A minibinder against a phosphoribosyltransferase

The surface that this minibinder covered on its target, a phosphoribosyltransferase, was built from three helical stretches and the loops beside them. One offered a tryptophan and an arginine. Another carried a leucine among small residues, with accessible backbone and an aspartate nearby. The third ended in a largely polar patch of aspartate, threonine and glutamine.

Target sequence: MRNRLDLHGLAHWLRLALPRACPGCGGQLGQAAGLCWHCRAGLRPRVERHSPLSPFQEPHLVTLGRYQGPVRRAVRALKYGQAREVAPVLGGLLASAVPDQWQVVGVVPVPLHPARERERGFNQAGLLAAAIADTLQVPYAPAALRRERRTQQQAKLSGEERRQNVAGAFAADASQLSEGAVLLVDDVLTTGHTLRACREALRAQGVEEFYYAVAAH

Starting binder, 91 residues: SVDVDFGAIDPSNFTDEESLELLAYIIEVLEKDQVDTQQVVEIEGVAQQLVDKSQAINRAGKGFHPYTYDVYIQAKKARNMARKEQARRAQ

Here is the predicted structure of the unmutated complex.
Amino acid sequence: MRNRLDLHGLAHWLRLALPRACPGCGGQLGQAAGLCWHCRAGLRPRVERHSPLSPFQEPHLVTLGRYQGPVRRAVRALKYGQAREVAPVLGGLLASAVPDQWQVVGVVPVPLHPARERERGFNQAGLLAAAIADTLQVPYAPAALRRERRTQQQAKLSGEERRQNVAGAFAADASQLSEGAVLLVDDVLTTGHTLRACREALRAQGVEEFYYAVAAH
Amino acid sequence: SVDVDFGAIDPSNFTDEESLELLAYIIEVLEKDQVDTQQVVEIEGVAQQLVDKSQAINRAGKGFHPYTYDVYIQAKKARNMARKEQARRAQ
Repeated sequence: MRNRLDLHGLAHWLRLALPRACPGCGGQLGQAAGLCWHCRAGLRPRVERHSPLSPFQEPHLVTLGRYQGPVRRAVRALKYGQAREVAPVLGGLLASAVPDQWQVVGVVPVPLHPARERERGFNQAGLLAAAIADTLQVPYAPAALRRERRTQQQAKLSGEERRQNVAGAFAADASQLSEGAVLLVDDVLTTGHTLRACREALRAQGVEEFYYAVAAH
Repeated sequence: SVDVDFGAIDPSNFTDEESLELLAYIIEVLEKDQVDTQQVVEIEGVAQQLVDKSQAINRAGKGFHPYTYDVYIQAKKARNMARKEQARRAQ
């Protein structure tokens, strides 16, 4: 009980100065930004040649690893923890693995449904994409993709019908992108359906070369 | 422009902390437009040496210290900023 009285004077100061507990493991954050050194050490930025996104075993995807252990904790911290402090760490690590040879001209996040973004207050793919773009020093282009609004007819669809409609749910605007490769960003790659739908929407707008970054695969 | 001879800087024996301090300074002076065109070229060179050094350490597996990744991230950022600034000034 006595230690709580010390916290009264510190509460104002803590809002201004002290780092929070590590959102990845709950331990002390120490001098690290966003994630402690233990959590960061479990993240292995790498280029993948094998994914549902490409049939050609060429380098096309950057990840921090599989969705397990420290990678899963980092993704959960991005979604449910201190997203604005975690995203620069994860995005910087992802960007460090992006090959110079890809000559990325813009970083485009997978858009979150507007209702979900209003509820959550941010798009985690957007925060990652912004951090990657900052490290690469190329444009962050969230307006290049949007989700289509649900119509009244779409609101009546069953859950299975809604999942099937995801492929047609994106509109693209490539007018602010230079010619060249686009880096598409999401937090987790599972089946690849969403990223492929985003790619196809951008391809319809004249984008021809795509690479991908996800925190977990 | 700042009074720093970036061409005289040899980061090969810098600690990770020294490298991060240098990179923070480089990023700051680039952001504030406090360097002339020759200094931007020299900055790209120093940043590239840090990219190459950090990449070699990471590939060799000798450093399990997360600062080496932080150096790599900031060095890549600084190099790309310098490249972008050179392209802007050439127009």

Binding was never measured, and every structure and effect described here came from computational prediction.

In the starting model, the binder laid its third helix across this surface. At one end, binder residues P66, Y67, Y69 and D70 met the region around target W37, R40 and P45, joined by F64 from the preceding binder loop. In the middle, binder Y72, I73, K76 and R79 faced the target stretch from G92 to D100. Binder K77, N80, M81 and K84 addressed target D134 to Q137. Each design below made one substitution in the working design, meaning the best one up to that point, and was compared with it.

1. F64→W enlarged the aromatic side chain in the binder's loop, where phenylalanine had rested against target A41. The predicted effect was negative, and the starting design was kept. The variant could not be placed reliably on the target, so its contacts were uncertain, but the bulkier ring may have been harder to accommodate at this edge of the interface.

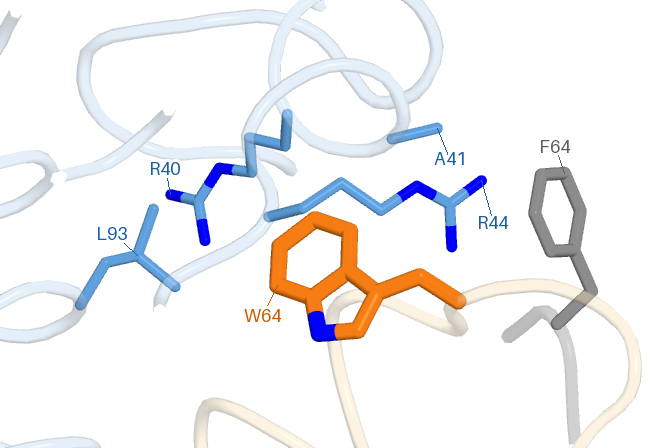
Binder F64→W near target R40, A41, R44 and L93, with the old side chain in gray, the new one in orange and target residues in blue. The close-ups each come from a single predicted structure, whose polar contacts are dashed; the text follows the consensus of the predictions, so the two can differ.

2. M81→T put a short, branched, polar residue late in the third helix, where methionine had lain against target Q137. This design was a far poorer predicted binder and was dropped. No dependable binding arrangement emerged. Threonine probably lacked the reach of methionine, and it is also less comfortable in a helix.

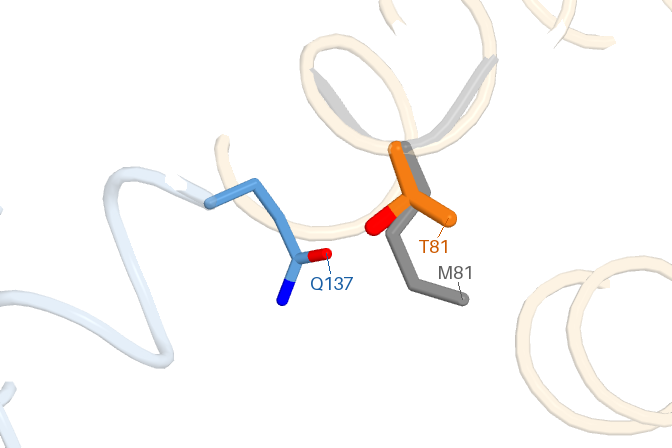
Binder M81→T beside target Q137, with the variant superimposed on the earlier design's pose.

3. I73→H replaced the isoleucine that sat against target G92 and L93, in the middle of the interface. The variant was predicted to bind much more weakly and was set aside. Its position on the target was unresolved. Glycine lets a partner come very close to the target's helix, and a flat, polar ring plausibly fitted that space poorly.

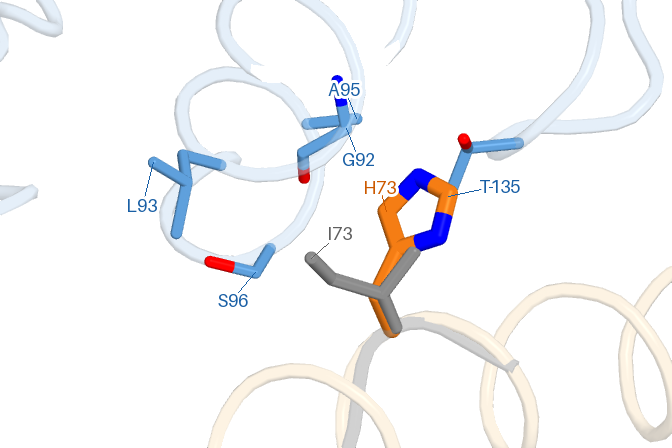
Binder I73→H, overlaid on the earlier pose, among target G92, L93, A95, S96 and T135.

4. D70→W exchanged the aspartate that formed a salt bridge with target R40 for a large aromatic residue. The substitution was predicted to destabilize the complex severely, so aspartate stayed. The model gave no trustworthy placement. Although tryptophan can stack against arginine, the loss of the charge pair, the added bulk or both presumably outweighed any such benefit.

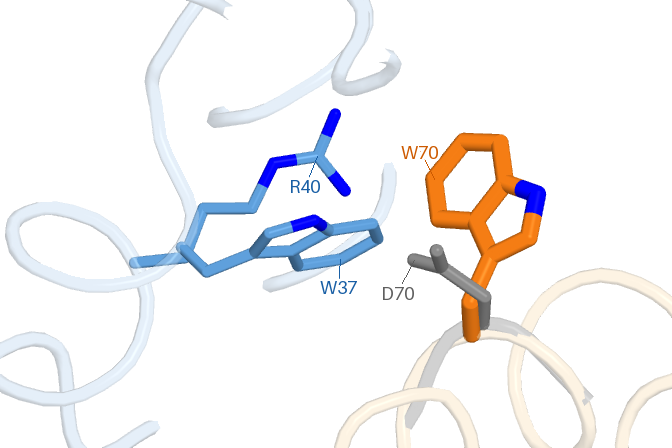
Binder D70→W with target W37 and R40, shown in the earlier design's pose.

5. K77→M removed the charge from a lysine that paired with target D134 and leaned against T135. The predicted effect was strongly negative, and the substitution was not kept. The new contacts could not be established. Because methionine preserves much of lysine's length and flexibility, the result suggested that the charged tip mattered.

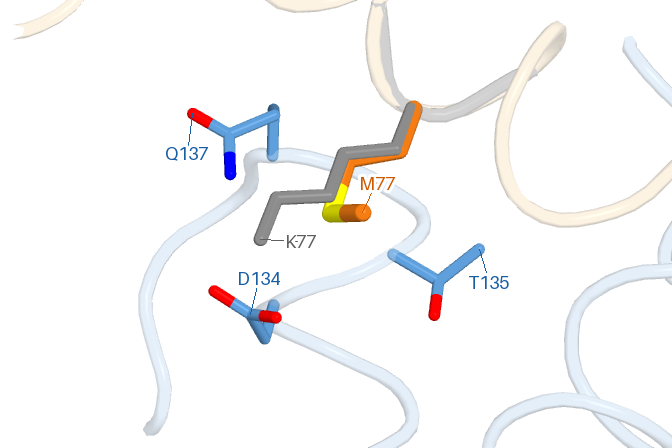
Binder K77→M, superimposed on the earlier pose, facing target D134, T135 and Q137.

6. N80→H altered an asparagine that hydrogen-bonded to the backbone of target L136 and nestled against L136 and Q137. This design was expected to be a much weaker binder and went no further. It had no well-defined position on the target. Histidine can form hydrogen bonds too, but its ring probably could not reproduce the geometry of the smaller amide.

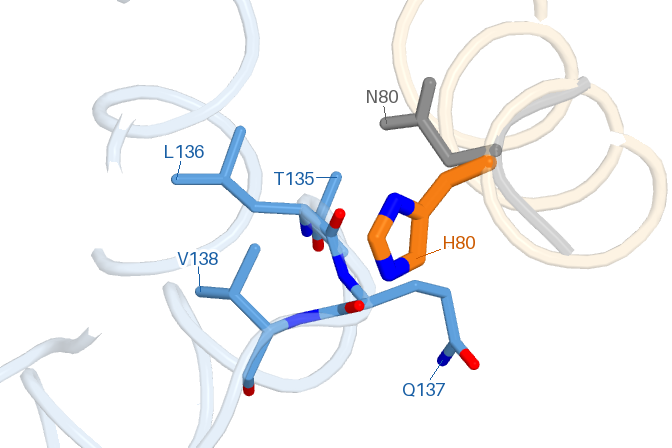
Binder N80→H near target T135, L136, Q137 and V138, overlaid on the earlier pose.

7. R79→M placed a neutral side chain where arginine had formed a salt bridge with target D100. The result was a poorer predicted binder, and arginine was retained. The modelled arrangement was too uncertain to read, though the likely cost was the loss of a positive partner for the target's aspartate.

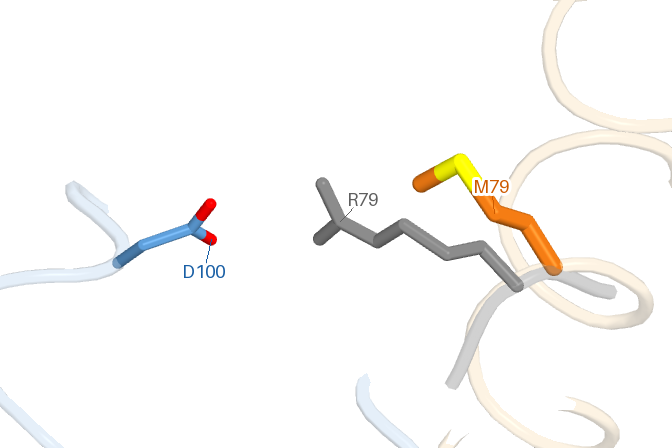
Binder R79→M opposite target D100.

8. M81→Y returned to the methionine beside target Q137, this time introducing an aromatic ring. The design was predicted to bind more weakly, leaving the starting sequence as the working design. Again the complex was poorly defined. The penalty was smaller than with threonine, perhaps because tyrosine kept the reach of methionine while lacking its flexibility.

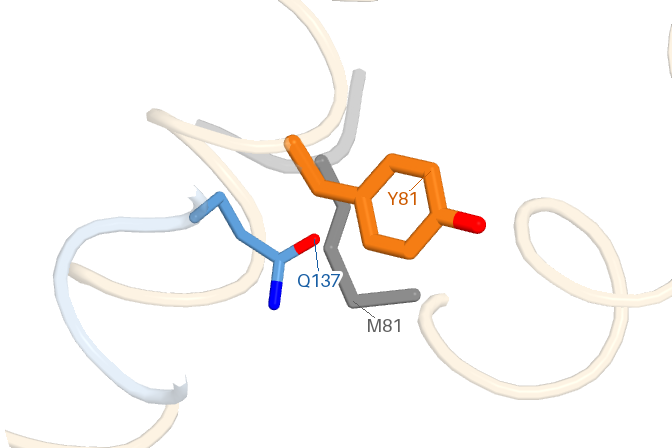
Binder M81→Y next to target Q137.

9. F64→L put a smaller, aliphatic residue in place of the loop phenylalanine that touched target A41. The predicted effect was strongly positive, and this became the working design. Leucine only grazed target W37 and A41, so direct contact did not explain the gain. Taken with the tryptophan result, it suggested that less bulk in this loop let the neighboring helix settle more easily.

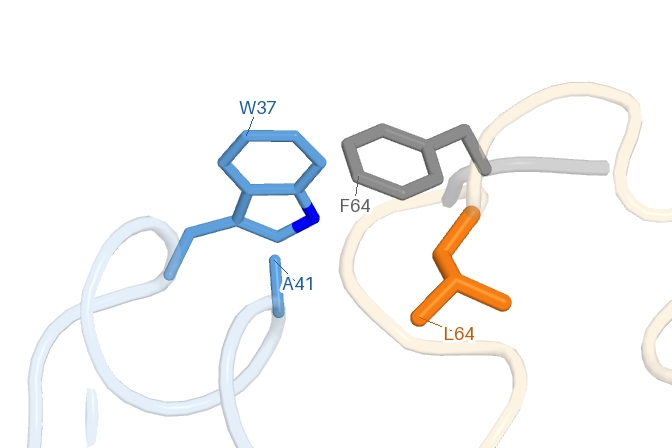
Binder F64→L beside target W37 and A41.

10. I73→L, made with L64 now in place, swapped the isoleucine lying against target G92 for its isomer. The variant was a far poorer predicted binder and was discarded. No reliable picture of its interface was obtained. The two residues share size and hydrophobicity, so shape was the probable cause: isoleucine branches at the beta carbon, next to the backbone, and leucine one carbon farther out.

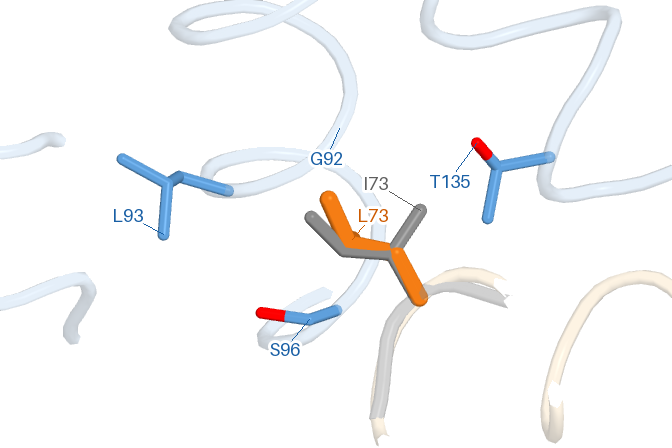
Binder I73→L among target G92, L93, S96 and T135, with the variant set in the earlier pose.

11. I73→T replaced the same isoleucine over target G92 with a smaller residue bearing a hydroxyl. It was predicted to destabilize the complex, and isoleucine remained. Threonine hydrogen-bonded to the backbone of target G92 and touched G92 and T135, while binder K76 gained contact with target S96. Its beta branch may explain why it cost less than leucine or histidine, yet the new hydrogen bond apparently did not repay the lost nonpolar bulk.

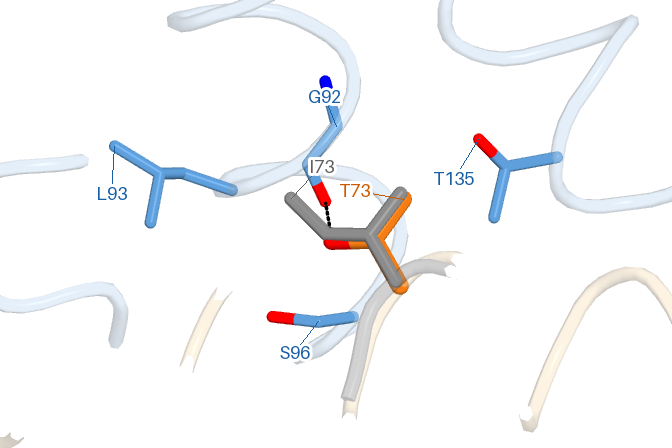
Binder I73→T with target G92, L93, S96 and T135.

12. Y72→L removed a tyrosine that lay against target S96 and hydrogen-bonded to its backbone. This design was predicted to bind much more tightly and became the working design, carrying both L64 and L72. Leucine kept the contact with S96 without the hydrogen bond, and binder K76 now touched S96 as well. A compact side chain with a strong helical preference may have seated better against this small target residue.

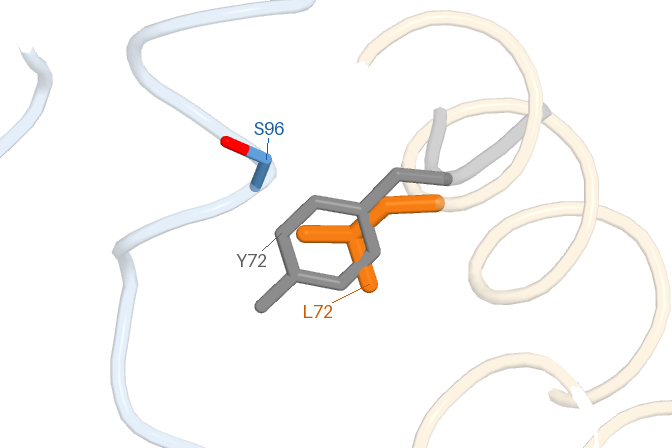
Binder Y72→L against target S96.

13. A60→T changed an alanine in the binder's second helix that had no consistent contact with the target. The predicted effect was roughly neutral, and the working design kept alanine. Threonine made no lasting contact either, so the position probably lay too far from the interface for this change to matter.

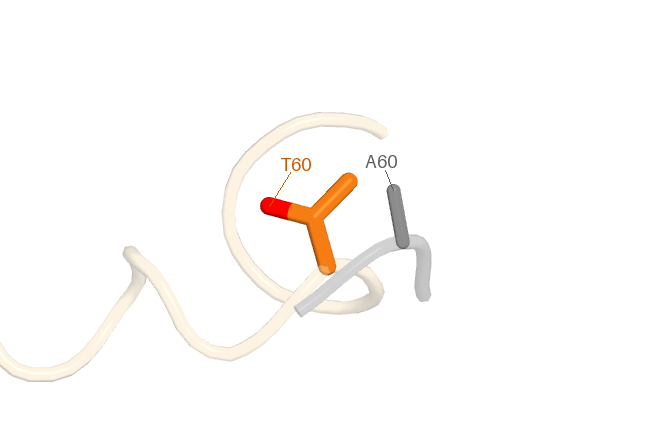
Binder A60→T, with no target residue near enough to be drawn.

14. N80→L introduced a nonpolar residue of similar size for the asparagine, which in the working design hydrogen-bonded to the backbone of target T135 and L136 and touched L136 and Q137. A much weaker binder was expected, and the design was rejected. Leucine still met L136 and Q137 but could not make the hydrogen bonds. Binder K76 also lost its bond to the backbone of target A95, and binder K77 its close packing with target D134. Together with the histidine result, this pointed to the amide as an anchor for the helix.

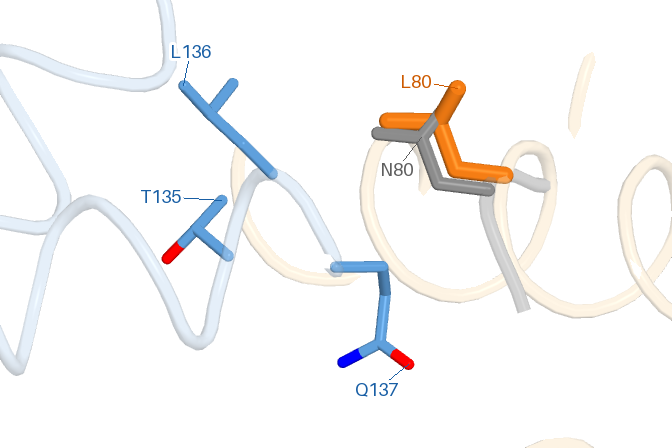
Binder N80→L alongside target T135, L136 and Q137.

15. K76→H replaced a lysine that hydrogen-bonded to the backbone of target A95, S96 and V98 and lay along S96. The predicted effect was negative, so lysine stayed. Histidine kept only the packing with S96. Elsewhere, binder Y67 traded target W37 for a hydrogen bond to Q31, and binder Y69 traded target P45 for R40. Binder R83 gained a salt bridge with target D100, while binder N80 lost its bond to target L136. The rearranged contacts seemingly could not replace an amine able to reach a cluster of backbone carbonyls.

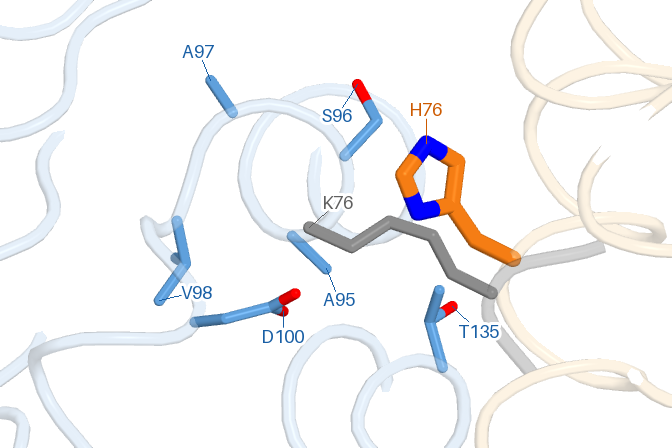
Binder K76→H near target A95, S96, A97, V98, D100 and T135.

16. K77→S shortened the side chain that pressed against target D134 and formed a salt bridge with it. The variant was predicted to bind more weakly and was not carried forward. Serine made only glancing contact with target D134, T135 and Q137, and binder N80 lost its hydrogen bond to the backbone of target T135. As with methionine, the missing positive charge was the likely cause.

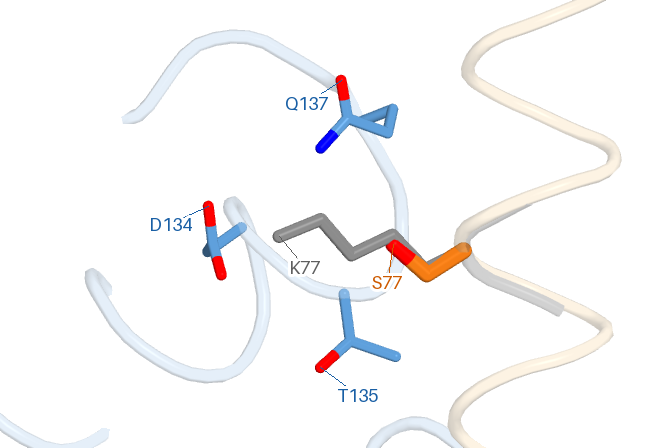
Binder K77→S facing target D134, T135 and Q137.

17. G63→S added a small side chain to a binder loop glycine that had no persistent contact with the target. Predicted binding was essentially unchanged, and glycine was kept. Serine likewise found no regular partner on the target, and the loop appeared to tolerate either residue.

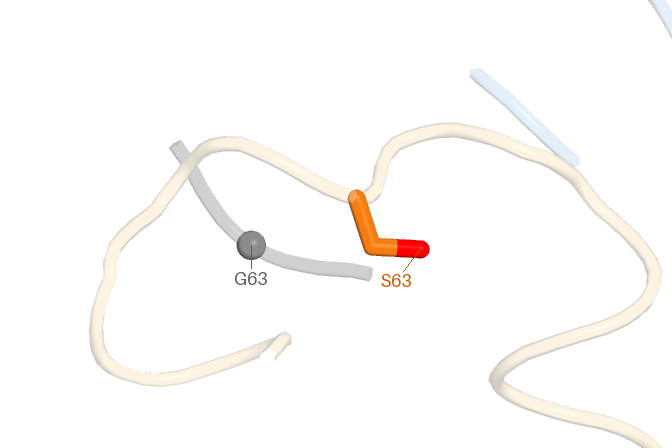
Binder G63→S, with the old binder overlaid on the new pose and no target residue close enough to show.

The best design overall was design 12, which carried F64→L + Y72→L. It was a far better predicted binder than the starting design, and its interface was modelled with confidence.

Final binder sequence: SVDVDFGAIDPSNFTDEESLELLAYIIEVLEKDQVDTQQVVEIEGVAQQLVDKSQAINRAGKGLHPYTYDVLIQAKKARNMARKEQARRAQ

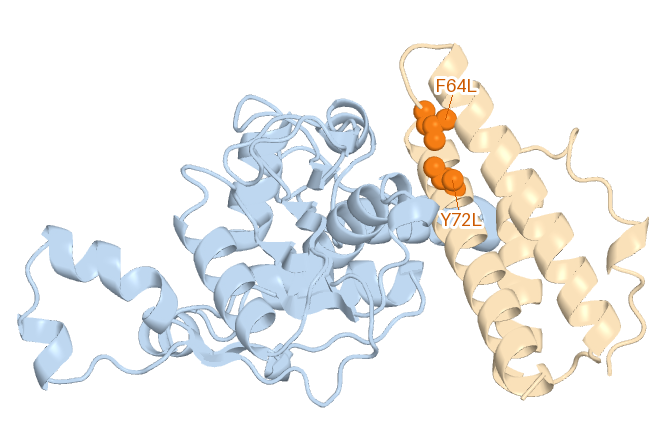
The whole final complex, with the target in pale blue, the binder in pale orange and the side chains that differ from the start as orange spheres.

Against this target, the predictions favored a binder helix with a closely fitted nonpolar center and well-placed polar groups around it. At binder position 73, over target G92 and L93, they preferred isoleucine, which is both hydrophobic and beta-branched. They favored lysine at 76 and asparagine at 80 for hydrogen bonds to the target's backbone, and a long, flexible methionine at 81 beside target Q137. They also favored complementary charges, with binder D70, K77 and R79 opposite target R40, D134 and D100, respectively. Binder P66, Y67, Y69 and K84 contributed contacts but were never varied, so their preferences remained open.

At binder positions 64 and 72, leucine was favored over the aromatic residues tried, even though it made lighter contact or gave up a hydrogen bond. The changes to avoid, according to the predictions, were aromatic bulk at those two positions, neutralizing the salt bridges, reshaping the side chains at 73 and 81, and replacing the amine at 76 or the amide at 80 that held the target's backbone.